Substitutions in a minibinder against a Prevotella DUF234 domain-containing protein

The target is a DUF234 domain-containing protein from Prevotella, possibly a single domain of it.

Target sequence: MIFRKIIFYGIVGNVWERLCQTAVSGNELFGHTWGMARRWWGKASVYEDGRKTPVGYENLEFDVVAEAIGDKNTILVGECKWKSADYADRLLAKLKAKTEKAPFSQGKNIVYVLFLKEHPMSDADCCILYPDDVLKYQAE

Starting binder sequence: HLSEEEIARLVSEAVEVVGEAGAEAYREAEAEIERLAEEGEVSEEEKVAVLLRASRRDAERHYRRVRPYIIFVARYPEAEEVVLDLIEAAR

Predicted complex (target, then binder):
Amino acid sequence: MIFRKIIFYGIVGNVWERLCQTAVSGNELFGHTWGMARRWWGKASVYEDGRKTPVGYENLEFDVVAEAIGDKNTILVGECKWKSADYADRLLAKLKAKTEKAPFSQGKNIVYVLFLKEHPMSDADCCILYPDDVLKYQAE
Amino acid sequence: HLSEEEIARLVSEAVEVVGEAGAEAYREAEAEIERLAEEGEVSEEEKVAVLLRASRRDAERHYRRVRPYIIFVARYPEAEEVVLDLIEAAR
């Protein structure tokens, strides 16, 4: 039944997300030491052309968000995928577009990371971590 | 390096752990869908949303039990389809 597959990948995907957050939290990566990495959930205002007030709100969710310790202007934003290979440049483009809408990202230096189950079909201009990389940072 | 016997044992352990967590989440989701269907139809989208919420709660509850599965699949990626197939077959 397709429902069992939804549950299976939901559980495994959420555990993968937490492992990725653990790999970031308190660790030195990409030239920074990061604070506590967390899932981020919030809203972004939606505007029509020529209007100054929002016409609605868009829900935003990010798998991994962390601030750099000692540099409050630098934020890590990561996307976690527990599925077959994909086009990393497209994933990154979508993540960047979503991040530009988020209130926490305004005026910040964003370090983008993709946490992928498998090597993607294309390259991206960001750091990519695989399960072996993430597992090096496992906390008890 | 693991022998074929050791890999088969790890697959069986993964099926048991992830299958039990999955079955628990599925039962919880079913109960919630039944409550929502009191007088109206529950759309497929609503059912998926309930399933995903149940899976998130189960992942939080069973993180330590499911984490070894991630480690195993990182070493033996081909095993994931075998584990999923066996979970589907187990009813």

All structures are modelled, and every statement about binding is a prediction drawn from them rather than a measurement.

(1) The first mutant introduces R56Y/R67Y into the starting binder. R56 hydrogen-bonds to target N14 near the like-charged target R39, while R67 lies against target L19 and hydrogen-bonds to the backbone of target A139. Computed binding goes down sharply, and the start remains the running best. The mutant cannot be placed reliably on the target. Rigid tyrosines may fail to reproduce the arginines' polar contacts, but the two effects cannot be separated.

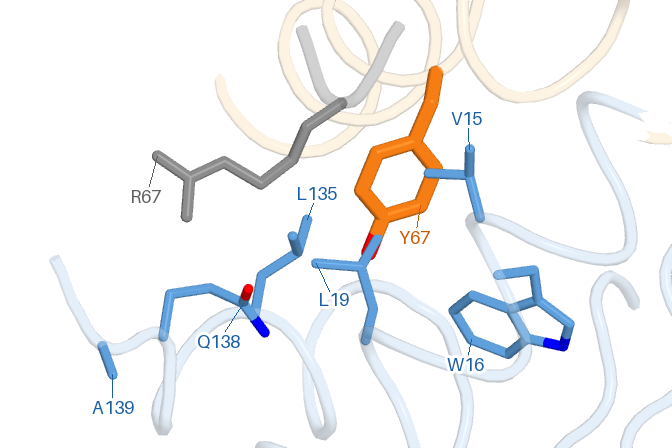
R67Y overlaid on the earlier pose near target L19 and A139, with the old side chain gray, the new one orange and target residues blue. Dashes in these pictures mark polar contacts in a single prediction; the description keeps to bonds found in a majority of the models.

(2) In S55Y/F72P, the original serine sits against target I7 and G10, and the phenylalanine has no persistent target contact. A large drop in computed binding follows, and neither substitution is kept. No dependable binding mode emerges. Tyrosine may be too bulky where the helices approach closely, and proline may disrupt binder helix 2.

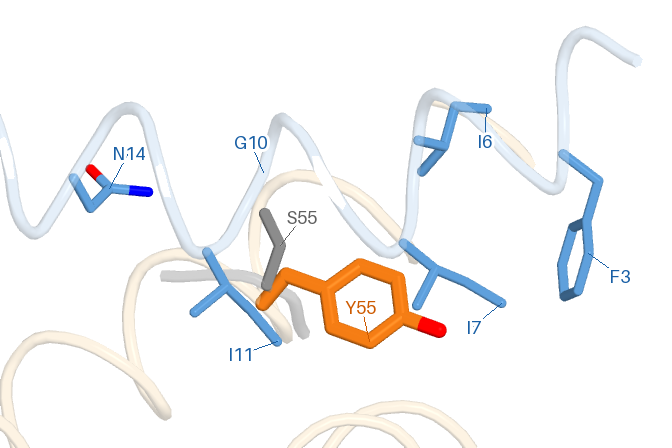
S55Y with target I7, G10 and I11.

(3) I70F/E80A alters two neighbours of target W82. Binder I70 also touches target W16 and L19, while E80 hydrogen-bonds to W82, contacts target F8 and forms a salt bridge with target K117. Computed binding is essentially unchanged, so the start is retained. F70 adds target V12 and V15 to its contacts, whereas A80 disengages. Extra hydrophobic packing may offset the lost polar interactions.

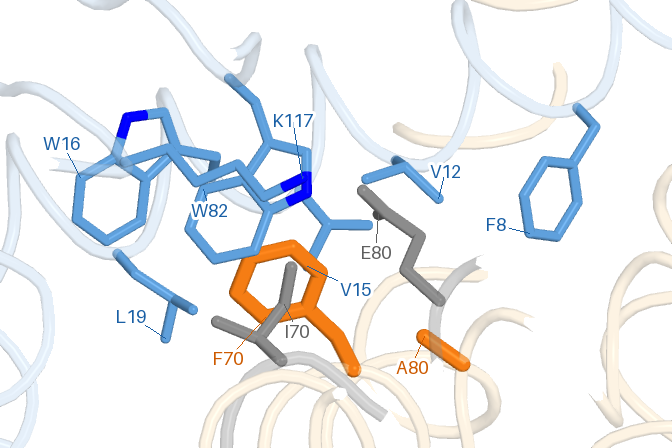
I70F/E80A with target F8, V12, W16, W82 and K117.

(4) K47F/Y63N replaces a lysine resting on target F3 and a tyrosine spanning target V15, R18 and L19. Computed binding goes down steeply, and the pair is discarded. The modelled complex is too uncertain to assign contacts. Asparagine probably covers less of the target helix than an aromatic ring does, although K47F may contribute.

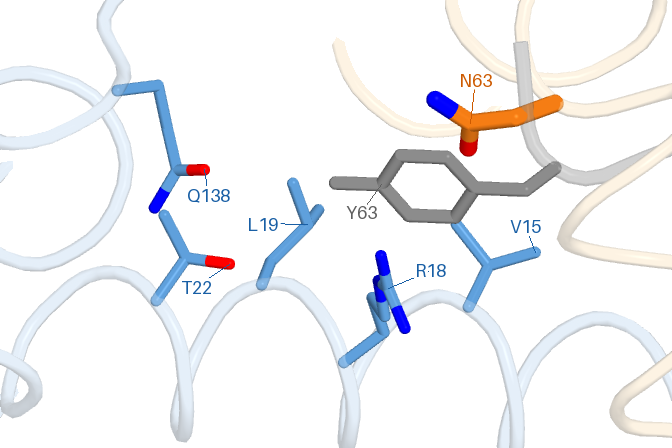
Y63N with target V15, R18 and L19.

(5) Y26W/R91H changes binder Y26, which contacts target F3, and the terminal R91, which makes a backbone hydrogen bond with target R4. Computed binding goes up substantially, and this mutant becomes the running best. In this model W26 has no stable target contact and H91 only grazes R4. Binder I70 gains target V15, while K47 loses target F3 and both D58 and V66 lose target I11. These contacts do not explain the gain, and neither substitution can be credited alone.

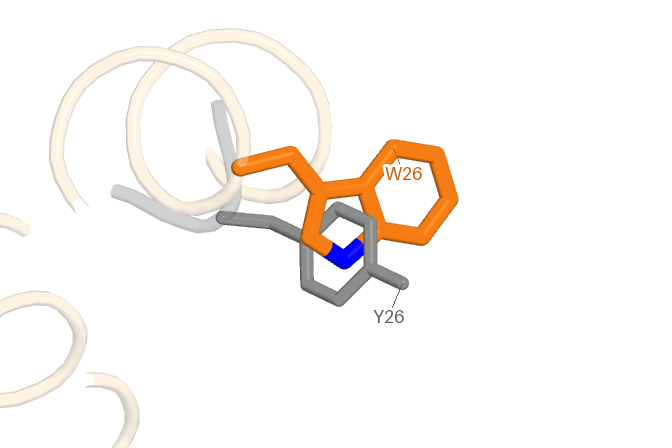
Y26W, with the earlier binder overlaid on the mutant's pose and no target residue near enough to draw.

(6) R67W/E88D is made on this background. Binder R67 touches target L19, and E88 lies against target F3 and K5 while hydrogen-bonding to the backbone of target R4 and K5. Computed binding goes down markedly, leaving the running best unchanged. No trustworthy pose is obtained. Aspartate may be too short to reach that backbone, and tryptophan removes a possibly useful positive charge.

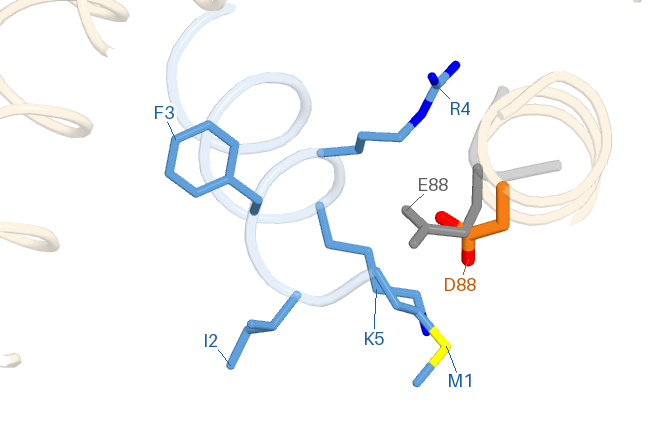
E88D with target F3, R4 and K5.

(7) E88K alone reverses the charge of the glutamate that bonds to the backbone of target R4 and K5. The mutant is dropped, as computed binding goes far down. The binder shifts, and K88 contacts only target M1. A carboxylate suits the exposed backbone NH groups at the start of a helix, whereas lysine cannot accept their hydrogen bonds and is probably repelled by R4 and K5.

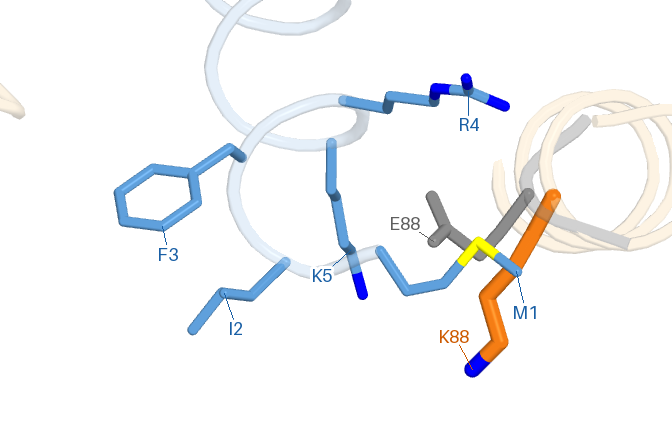
E88K with target M1, R4 and K5.

(8) R67E puts an acid in place of the arginine lying on target L19. Computed binding goes down by a wide margin, and arginine stays. E67 still touches L19, and binder D58 regains target I11, so lost packing is not an evident cause. Charge may be responsible, since this position lies near the target's acidic C-terminal end.

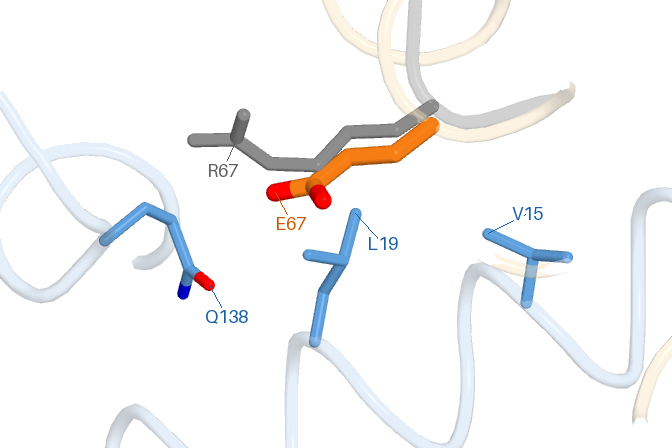
R67E with target V15, L19 and Q138.

(9) V48E/E80A changes a valine with no regular target contact and the glutamate that bonds to target W82 and K117. Computed binding goes down heavily, and both are rejected. The binder's placement is unresolved. Because E80A is tolerated alongside I70F in mutant 3, either F70 compensates there or V48E is harmful here, perhaps through the binder's own fold.

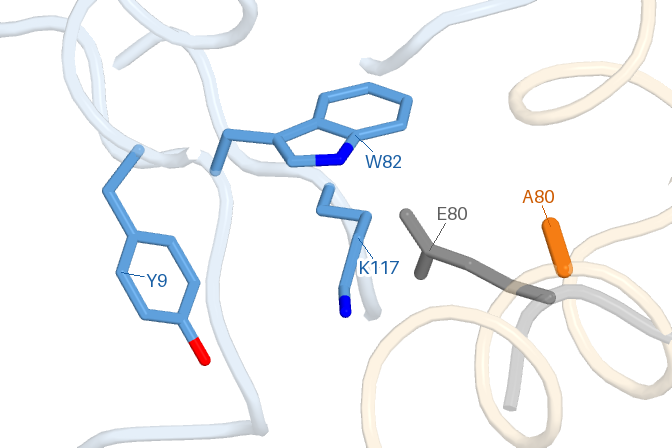
E80A with target Y9, W82 and K117.

(10) E60R acts on a binder glutamate that forms a salt bridge with target R18. Computed binding goes down strongly, so E60 is retained. The new arginine makes only marginal contact with R18. Exchanging an attractive pair for two positive charges is the likely cause.

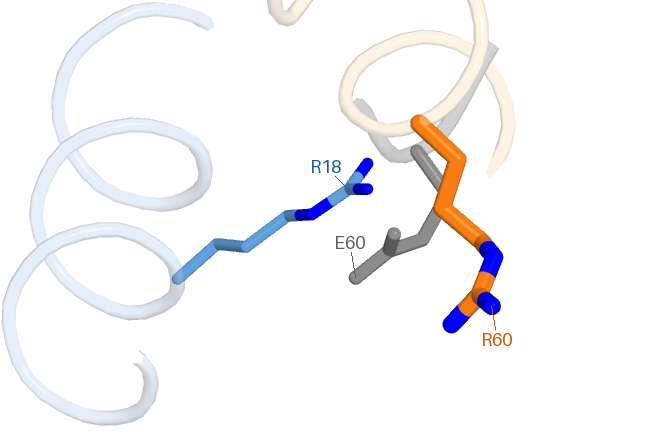
E60R with target R18.

(11) V18W/I87D replaces two binder residues that contact target R4 and F8. V18 also meets target I7, and I87 makes a backbone hydrogen bond with R4. Computed binding goes down greatly, and the running best stands. In a displaced pose, W18 lies on target I11 and D87 scarcely reaches F8. Added bulk, a charge beside the aromatic ring, or both may spoil the packing around F8.

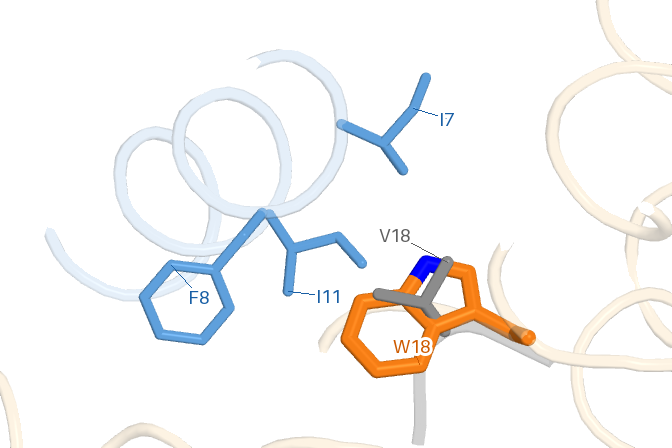
V18W with target I7, F8 and I11, the earlier binder overlaid on the mutant's pose.

(12) V73L lengthens a binder side chain that rests against target W82. Computed binding goes up sharply, and the substitution joins Y26W/R91H in the running best. L73 itself only brushes target F8 and W82, but binder E80 now contacts target F8 and Y9 and hydrogen-bonds to Y9. The benefit may therefore be indirect, through better seating of the adjacent helix.

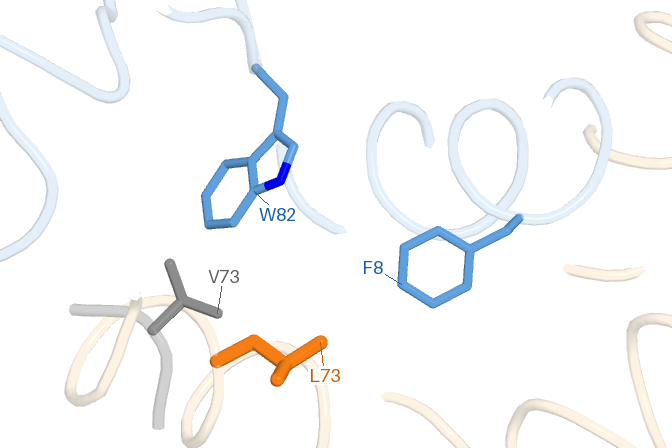
V73L with target F8 and W82.

(13) R56G/L84E removes an arginine that hydrogen-bonds to target N14, lies against target R39 and pairs with target E61, together with a leucine touching target K5, F8 and Y9. Computed binding holds about level, and the mutant is not carried forward. G56 hardly contacts N14. E84 gives up F8 but forms salt bridges with target K5 and K83. These may balance the losses, or both substitutions may matter little.

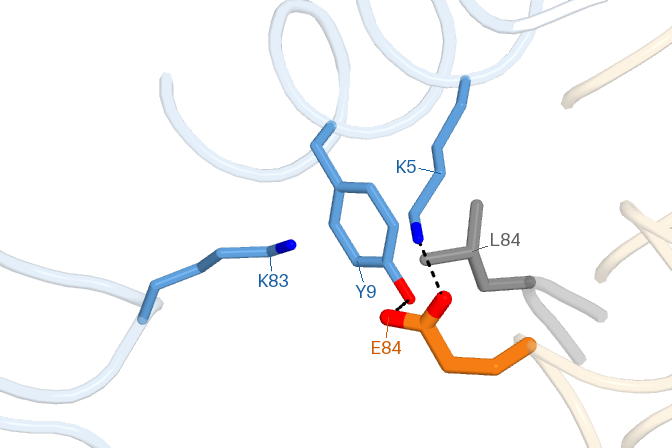
L84E with target K5, Y9 and K83, the earlier binder overlaid on the mutant's pose.

(14) V66L/I70G changes successive turns of binder helix 2, where V66 just reaches target I11 and V15, and I70 contacts target V12 and V15. Computed binding goes up, and both substitutions enter the running best. L66 now packs against I11 and V15, while G70 makes little contact. Binder L73 gains target V12, and A74 gains target L135. Leucine's reach and the room left by glycine may each help, but their contributions are not isolated.

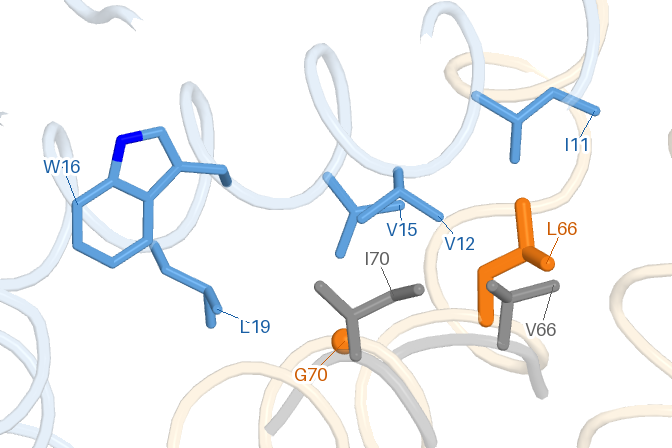
V66L/I70G with target I11, V12, V15 and L19.

(15) L66F substitutes an aromatic ring for the leucine on target I11 and V15. Computed binding goes down, and leucine is kept. F66 holds I11 but loses V15, and binder R56 loses its hydrogen bond to target N14. A branched aliphatic side chain seems to fit this patch better than a larger, flat ring.

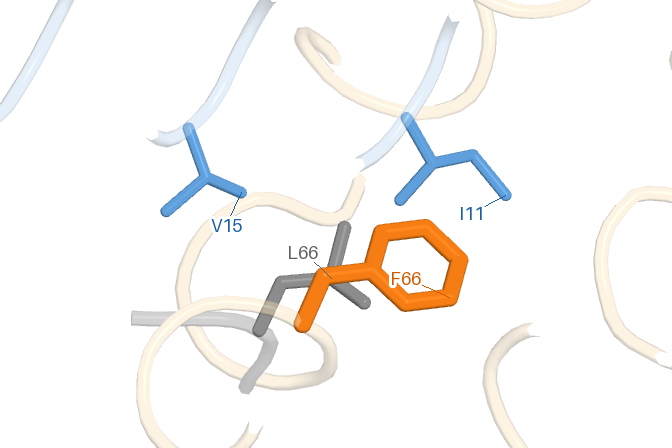
L66F with target I11 and V15.

(16) R56K conserves the charge of the arginine contacting target N14, R39 and E61. There is no appreciable change in computed binding, and the running best keeps R56. Lysine preserves the salt bridge with E61 and the contact with R39 but lacks the hydrogen bond to N14, which suggests that this bond contributes little.

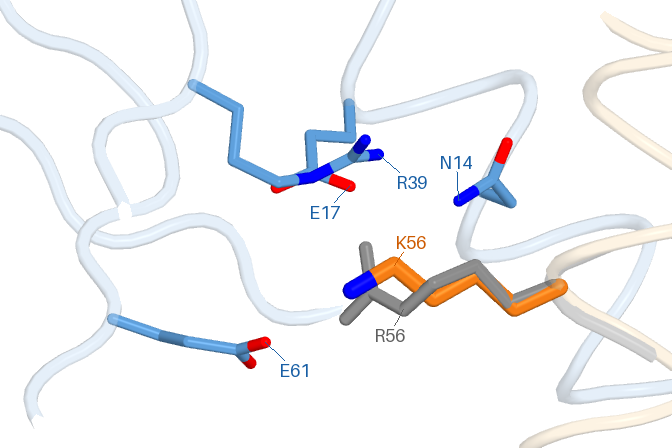
R56K with target N14, R39 and E61.

(17) R67L replaces an arginine that now only skims target V15, L19, Q138 and A139. With leucine, computed binding goes down, and the substitution is set aside. L67 settles against L19, while binder E80 gains packing with target W82 but loses its hydrogen bond to target Y9. Taken with R67E, this suggests that positive charge or polar reach matters more here than hydrophobic contact.

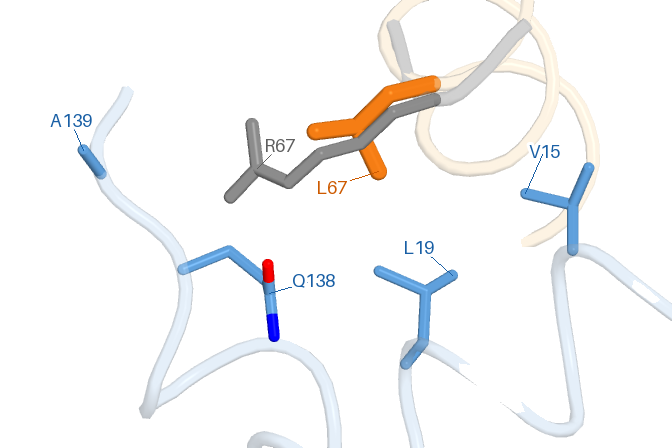
R67L with target V15, L19, Q138 and A139.

(18) S55E/G70L enlarges two small binder residues, the serine against target I7 and G10 and the glycine at the fringe of target V15 and L19. Computed binding goes down, and the running best is unchanged. L70 contacts target V12, V15, W16, L19 and W82, but E55 and binder A25 lose target I7, and binder L51 loses target I6. Glutamate may pry this end of the interface apart, although a cost from G70L cannot be excluded.

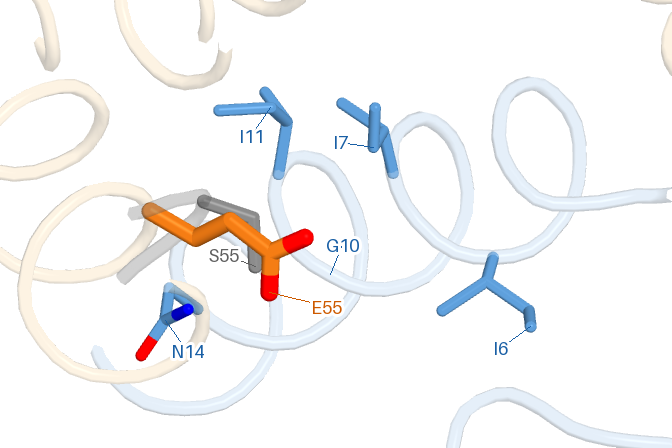
S55E with target I6, I7 and G10.

The best design overall is mutant 14, which carries Y26W/V66L/I70G/V73L/R91H. Its computed binding is far above that of the start, and its interface is predicted with confidence.

Final binder sequence: HLSEEEIARLVSEAVEVVGEAGAEAWREAEAEIERLAEEGEVSEEEKVAVLLRASRRDAERHYRRLRPYGIFLARYPEAEEVVLDLIEAAH

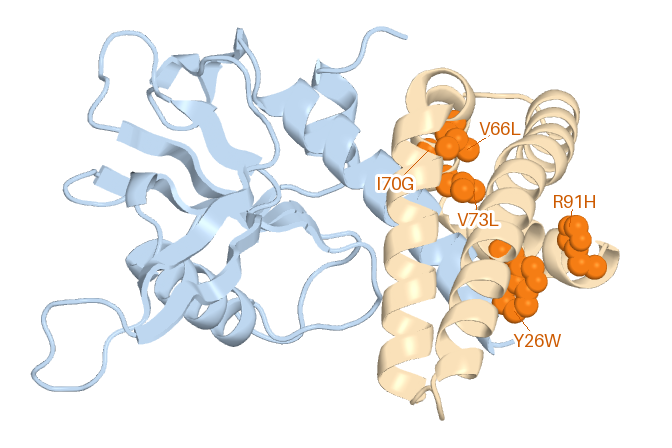
The final complex, with the target pale blue, the binder pale orange and side chains that differ from the start as orange spheres.

The predictions favor a binder that covers the target's hydrophobic helical surface from F3 to L19 with closely fitting nonpolar side chains. Binder W26 and L51 meet target F3 and I7, binder V18, L84 and I87 surround target F8, and binder Y63 lies across target V15 and R18. Single substitutions support leucine over valine at binder position 73 and over phenylalanine at 66. W26, H91 and G70 are supported only as members of pairs, and broader contact at position 70 does not ensure better computed binding.

Around this core, the predictions favor complementary polar groups: binder E60 opposite target R18, E88 at the backbone of target R4 and K5, and arginine at 67. Binder E80 links target Y9, W82 and K117, although its contribution is never isolated, and position 56 accepts arginine or lysine beside target E61. The clearest changes to avoid are charge reversals at binder positions 60, 67 and 88. Paired substitutions also argue, less firmly, against bulk at 18 or 55, a smaller polar residue at 63, aspartate at 87 or 88, and proline within helix 2.